Side chains at the interface of a minibinder and an Hpt domain

The target was an Hpt domain-containing protein from Sulfuricurvum sp., possibly one domain of a longer chain: MMDNTLYIEGIDIKSALGRVAGNEKLLRKLLGRFVETQTDAITRIKTAIALNDLETAIRESHTIKGLAGNFGANTLFHNAETLEFLLREPMRDHLDEVLLTLEIEFKQIMKKITVSLAITEVSPQTNLQ

The starting design was a minibinder of 63 residues: PPPPPPPLTPEEREAKIAEALKVIGNFAKYIYERNPGKDTPEEIEREIRYMLELIIEVLEEEL

Backbone model:
Amino acid sequence: MMDNTLYIEGIDIKSALGRVAGNEKLLRKLLGRFVETQTDAITRIKTAIALNDLETAIRESHTIKGLAGNFGANTLFHNAETLEFLLREPMRDHLDEVLLTLEIEFKQIMKKITVSLAITEVSPQTNLQ
Amino acid sequence: PPPPPPPLTPEEREAKIAEALKVIGNFAKYIYERNPGKDTPEEIEREIRYMLELIIEVLEEEL
């Protein structure tokens, strides 16, 4: 184990730690649950848009925006906010570009969280004795 | 096998509850203040409920 300091590129960890009163263990668990619960979020948004179910697409975009803000993922927050705003407008110019930008950032953040949590966990017990 | 950790004293348990309340309050304040006038009450409630449920799950593991 290299150390137990949580670092995730693209996430303002200090801001998020402030909200959990410095409780890094809690922050790690909350980040893990974010990954688990939102794995299919982009797929759900794309499906809702394809079905012209804008209410669902807006709701899902707002959920990503809120969670991104809570954990200090500021680029993801802004990308989700942009999509949410665009979905509320009658003309959705650049929708494909905005959605692709959100998807790329979302997948990068989810991967970075997952990798960081795996690296900084307590080492697995060795089974070779 | 290593011995289990001792159970929390009443003072330690009270401190963990106080920490949980502080964390819940910090998230609720942040959620409420982040987009003033842009989120509906239903959206704010949904965000707070999500964080409360996650925090409760972690607390169940520790308490």

The site was mostly helical. It included a hydrophobic patch formed by the target's V20, L26, L30, L67 and F71, along with polar and charged residues such as R19, N23, K29, R33, H62 and N70. The binder met it with two helices joined by a loop. Each round applied one or two mutations to the best design so far, which we will call the reference. All the structures and outcomes here were predicted by a model, and none was checked by experiment.

Round 1 tried N26Y in the binder's first helix, and it ranked far lower than the starting design. The asparagine had rested against the target's R19 and made a hydrogen bond to its backbone. With tyrosine, the model could not place the binder reliably. A short amide can reach a backbone group at close quarters, where a large ring probably had neither the room nor the geometry.

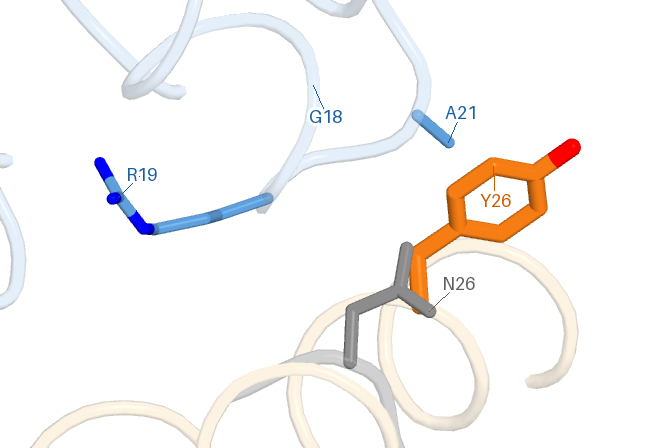
N26Y beside the target's G18, R19 and A21, with the old side chain in gray, the new one in orange and target residues in blue. Here and below, any dashes link polar atoms that lie close in one sampled model; the text counts only contacts that most of the models share.

In round 2, Y30I left the ranking about level, and the reference stayed. The binder's tyrosine had touched the target's R19 and G69 and was hydrogen-bonded to the G69 backbone. Isoleucine kept only the contact with R19. Since the ranking held, that hydrogen bond seemed to have been worth little on balance.

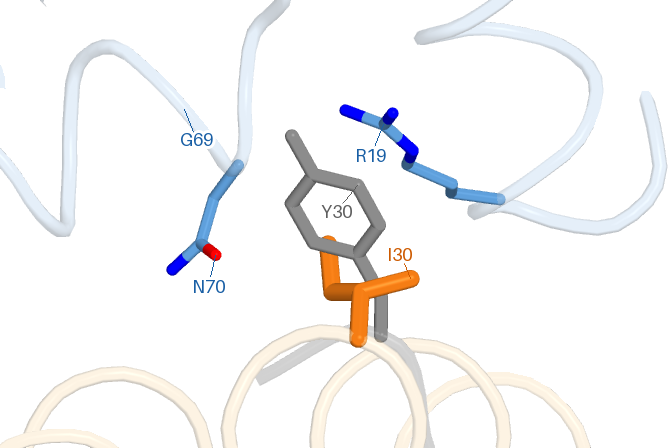
Y30I with the target's R19, G69 and N70.

Round 3 combined D39F, in the loop, with E61R, in the second helix. By the model, this variant was far less likely to bind. The binder's D39 had formed a hydrogen bond with the target's H62 and a salt bridge with its K65, while E61 had no consistent partner. The variant had no dependable pose. Phenylalanine can make neither of those polar bonds, but the charge reversal at 61 could also have done harm.

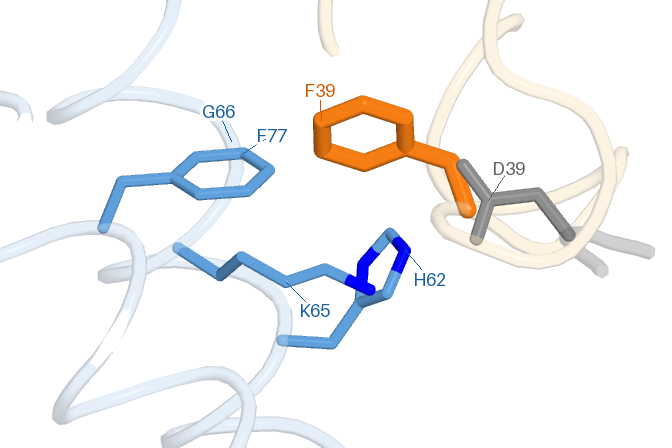
D39F near the target's H62, K65, G66 and F77, with the variant laid onto the earlier design's pose.

Round 4 brought V23Q, which ranked lower. The valine, in the binder's first helix, had nestled against the target's V20 and L26, and with glutamine the binder's placement became uncertain. A longer, polar side chain was presumably a poor match for those nonpolar neighbors, since burying an amide without a partner is costly.

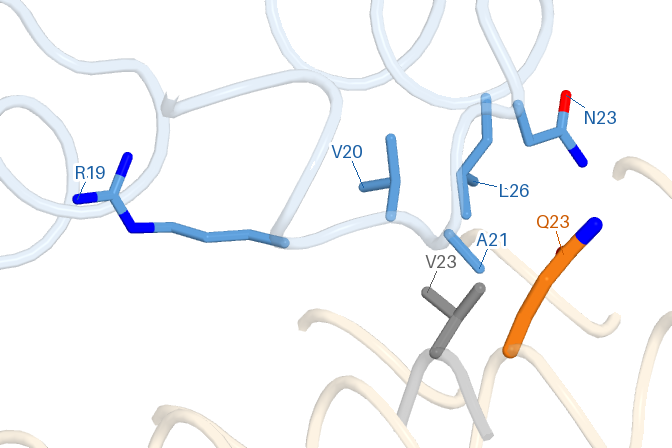
V23Q among the target's R19, V20, A21, N23 and L26.

R46E, in round 5, made little difference to the ranking and was not kept. The arginine, in the binder's second helix, had lain against the target's R59, whereas glutamate only grazed it. Elsewhere, the binder's V58 picked up the target's L30. Opposite charges might have been expected to pair, but no salt bridge appeared.

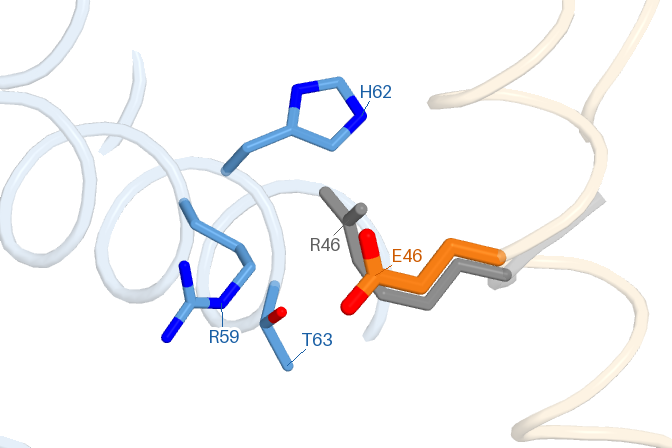
R46E with the target's R59, H62 and T63.

Round 6 tested F27Y, and the design ranked far lower. The phenylalanine, in the binder's first helix, had sat among the target's R19, V20 and N70. Tyrosine added just a hydroxyl, yet the model no longer settled on a pose. The likely explanation was that the tip of the ring was enclosed, with no space or partner for a polar group.

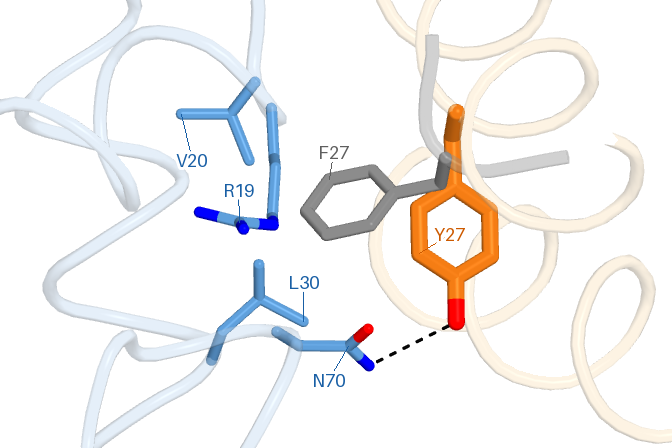
F27Y amid the target's R19, V20, L30 and N70.

In round 7, E62F made the design much less likely to bind, according to the model. This glutamate, near the binder's C-terminus, had only brushed the target's K25, and the variant could not be placed with confidence. So faint a contact did not explain so large a drop.

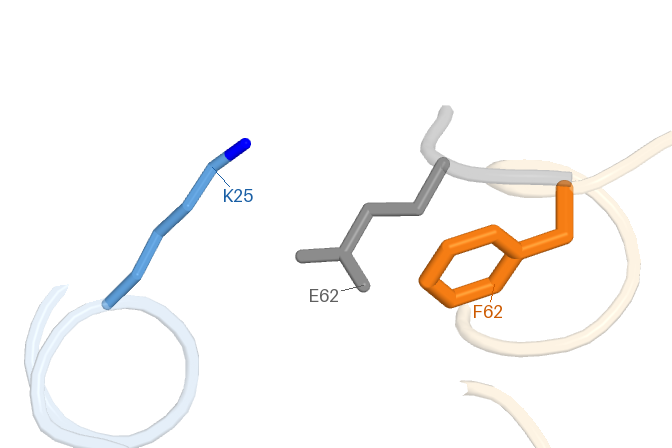
E62F near the target's K25, with the variant laid onto the earlier design's pose.

Round 8 tried L54M in the second helix. It ranked higher and became the reference. Leucine and methionine both leaned on the target's L30 and R33, so the partners alone did not account for the gain. Methionine is unbranched and flexible, and may have fitted more comfortably between the target's leucine and the hydrocarbon stem of its arginine.

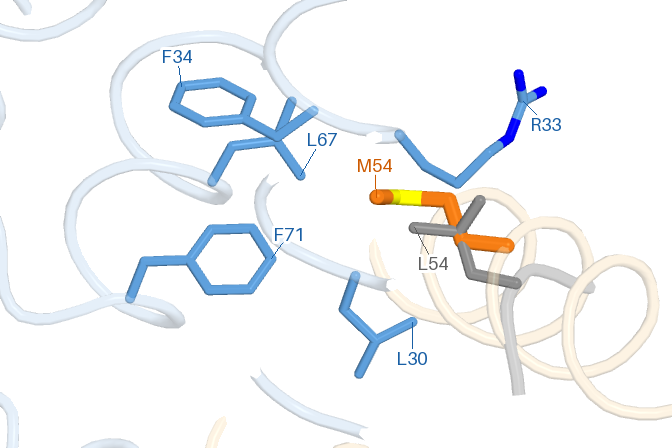
L54M with the target's L30, R33, F34, L67 and F71.

Round 9 applied E62F to this new reference, and again it ranked far lower. In this background the binder's E62 had formed a salt bridge with the target's K29. The variant adopted a different pose, with the phenylalanine against the target's A21. Trading a charge for an exposed hydrophobic ring may have both weakened the original arrangement and invited another.

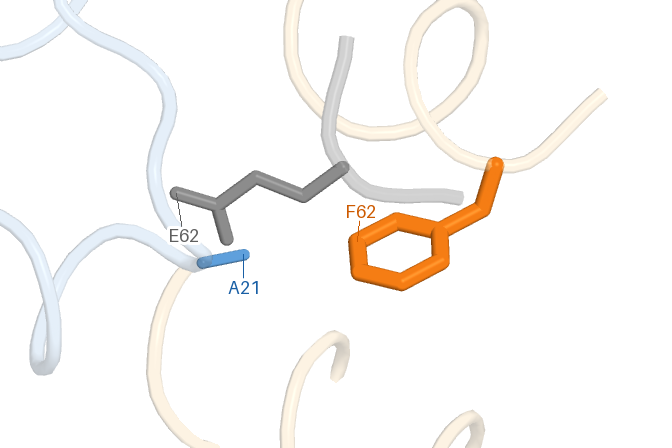
E62F beside the target's A21, with the old binder laid onto the new pose.

Round 10 paired K22E, in the first helix, with Y50L, in the second. The model judged this design more likely to bind, and both mutations were carried forward. The binder's residue 22 touched the target's A21 before and after. Its Y50 had been hydrogen-bonded to the target's T37 and Q38 and in contact with T63 and L67, and leucine kept only L67. The binder's M54 also exchanged the target's L30 for L67. Leucine may have suited that nonpolar spot, and glutamate the many positive charges around the site, but their contributions could not be separated.

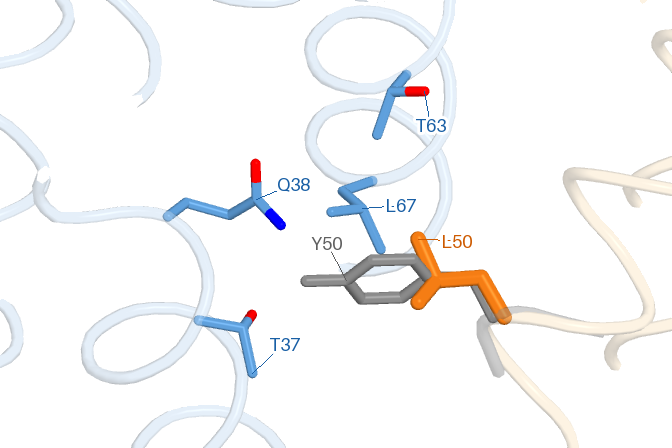
Y50L with the target's T37, Q38, T63 and L67.

With M54I, in round 11, the design ranked far lower. Methionine had reached the target's R33 and L67. Isoleucine touched L30 and R33 instead, and the binder's F27 gained a contact with that same L30. Leucine had had the same partners as isoleucine, so shape was a likelier cause than the lost contact. Isoleucine branches right beside the backbone, which can be awkward in a tightly packed helix.

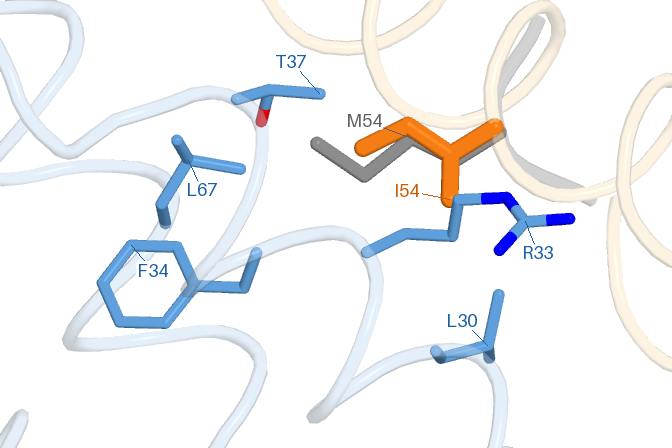
M54I with the target's L30, R33, F34, T37 and L67.

Round 12 introduced E19K in the first helix, which left the design less likely to bind, by the model. The glutamate had lain against the target's N23 and formed a hydrogen bond with it. Lysine gave up both interactions and touched the target's A21. Unlike glutamate, it cannot accept a hydrogen bond, and it also brought a positive charge toward a site already rich in them. Either could have mattered.

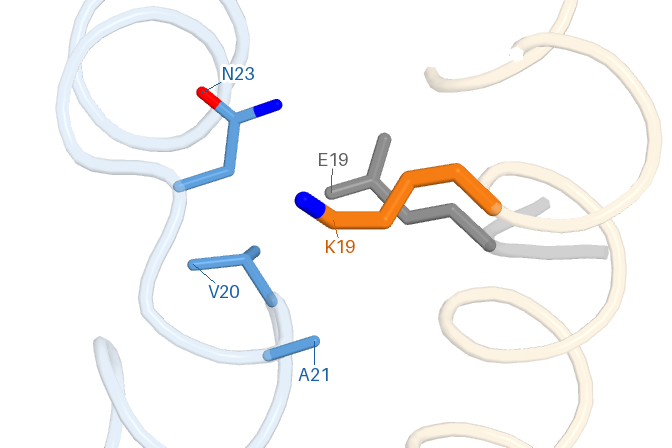
E19K near the target's V20, A21 and N23.

In round 13, Y30F ranked higher and took over as the reference. The binder's tyrosine had contacted the target's R19, G69 and N70, with its hydrogen bond to the G69 backbone. Phenylalanine stayed against R19 and G69 without that bond. Taken with the level result for isoleucine in an earlier background, this suggested that the ring was useful, while the hydroxyl cost more to accommodate than its bond repaid.

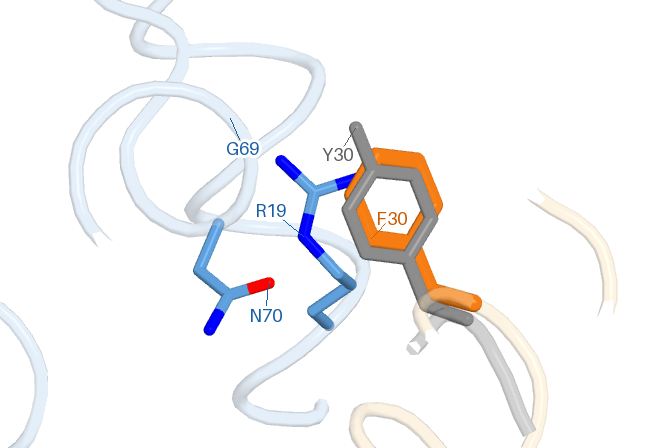
Y30F with the target's R19, G69 and N70.

Round 14 tried V58I in the second helix. By the model it was more likely to bind, and it became the reference. Valine had touched the target's L26 and K29, and isoleucine extended that reach to L30 and R33. The binder's F27 and M54 also came into contact with the target's L30. One extra methylene apparently filled a gap and drew the hydrophobic cluster together.

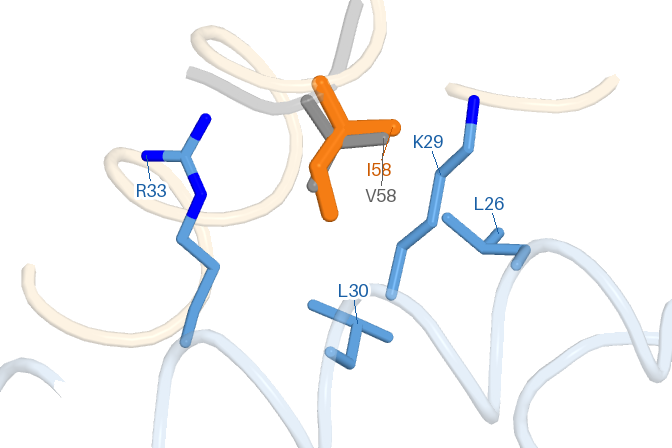
V58I against the target's L26, K29, L30 and R33.

Round 15 combined P5G with E19Q. The ranking was essentially unchanged, and neither was retained. The binder's residue 5, in its proline-rich tail, had no lasting contact with the target in either form. Glutamine at 19 preserved both the hydrogen bond and the packing with the target's N23. Set beside the lysine result, this suggested that engaging N23 mattered more than carrying a negative charge.

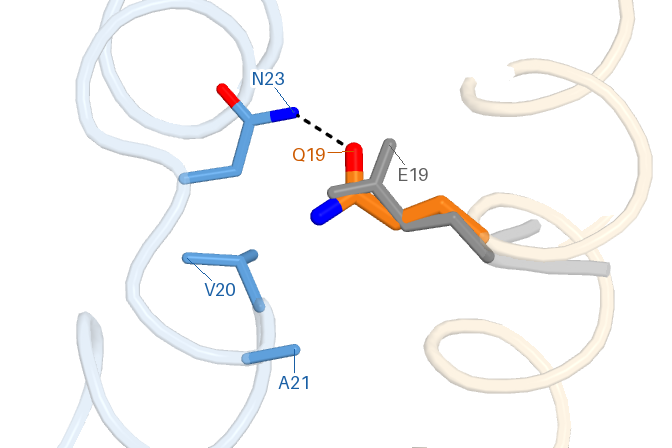
E19Q near the target's V20, A21 and N23.

E43Q and E61R came together in round 16, both in the second helix, and the pair ranked lower. The binder's E43 had formed a salt bridge with the target's R88, although it also lay near the like-charged E84. Glutamine lost the bridge and the repulsion, and stayed against the target's H62. The binder's E61 had by now paired with the target's R33, so arginine turned an attraction into a meeting of like charges. Meanwhile, the binder's D39 regained its bridge to the target's K65, and its M54 and I55 slipped away from the target's L30. The broken ion pairs were plausible causes, though neither mutation was tested alone.

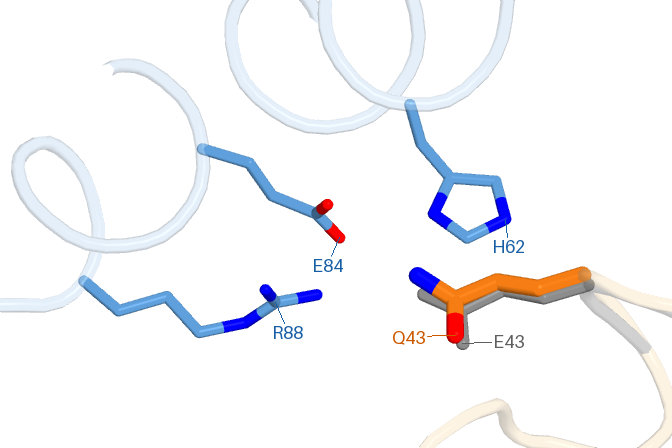
E43Q with the target's H62, E84 and R88.

Round 17 tested E62K, and the model rated it less likely to bind. The glutamate's salt bridge with the target's K29 disappeared, and lysine found no stable partner. The binder's E19 also lost its packing with the target's N23, as did its I55 with the target's L30. Together with the phenylalanine results, this pointed to a preference for negative charge near the target's K25 and K29.

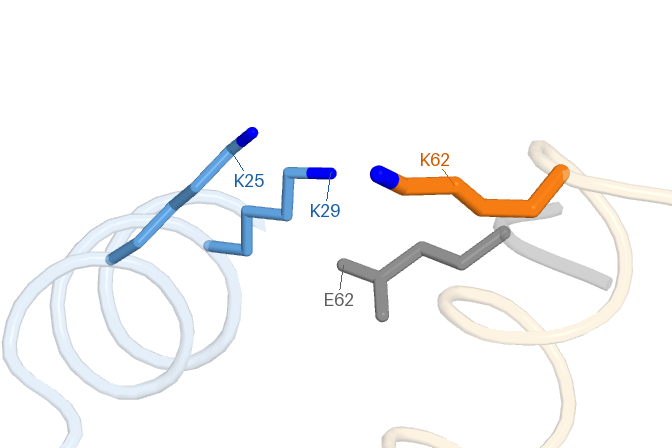
E62K near the target's K25 and K29.

Round 18 joined V23A with E57K, and the design ranked about the same, so the reference stood. Where the binder's valine had fitted against the target's V20 and L26, alanine only skimmed those residues and R19. At 57, a salt bridge with the target's R33 gave way to simple packing against it. The binder's E19 and M54 also lost packing with the target's N23 and L30, respectively. The contacts did not explain why so much could go with so little effect.

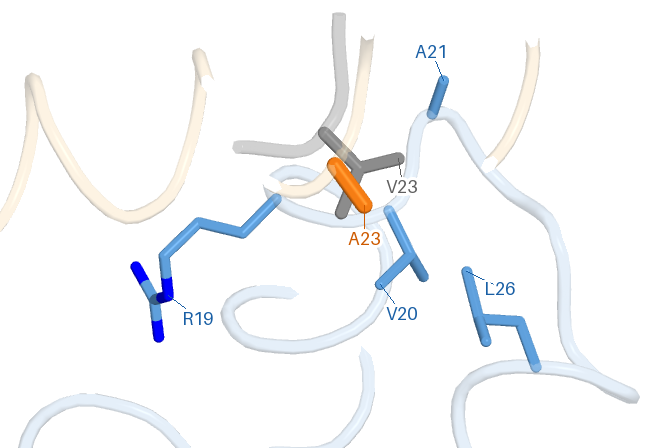
V23A with the target's R19, V20, A21 and L26.

The best design overall was the one from round 14, carrying K22E, Y30F, Y50L, L54M and V58I. It ranked far higher than the start, and its predicted interface was a confident one.

Its sequence was: PPPPPPPLTPEEREAKIAEALEVIGNFAKFIYERNPGKDTPEEIEREIRLMLEMIIEILEEEL

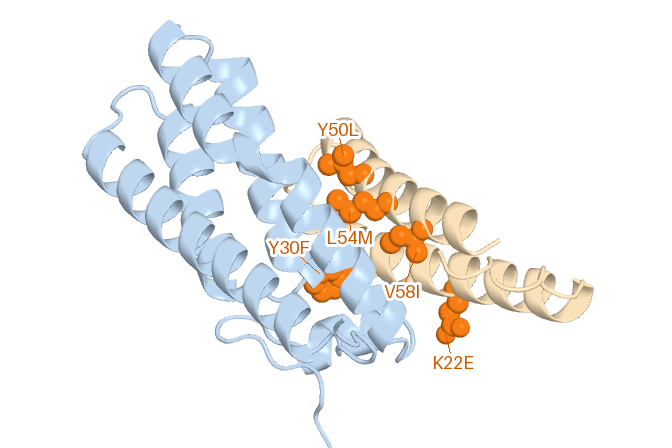
The whole final complex, with the target in pale blue, the binder in pale orange and the side chains that differ from the start as orange spheres.

What, then, did this target want? The predictions favored a closely fitted hydrophobic center, with the binder's F27, M54, I55 and I58 gathered around the target's L30, and its M51 against the target's N70 and F71. Shape counted: methionine did better at 54 than leucine or isoleucine, and isoleucine did better at 58 than valine. Phenylalanine was preferred to tyrosine at both 27 and 30, and a small nonpolar side chain suited 23. Glutamate at 22 and leucine at 50 were favored as a pair, though neither held a steady contact in the final model.

Around that center, the predictions favored asparagine at 26 for the backbone of the target's R19, glutamate or glutamine at 19 for its N23, and glutamate at 62 for its K29. The binder's acids at 39, 43 and 61 looked worth keeping, though that evidence came only from paired mutations, while charge reversals at 46 and, with V23A, at 57 were tolerated. The changes to avoid, by the model, were a bulky ring at 26 or 62, a hydroxyl on the ring at 27, a long polar side chain at 23, branching next to the backbone at 54, and lysine at 19 or 62.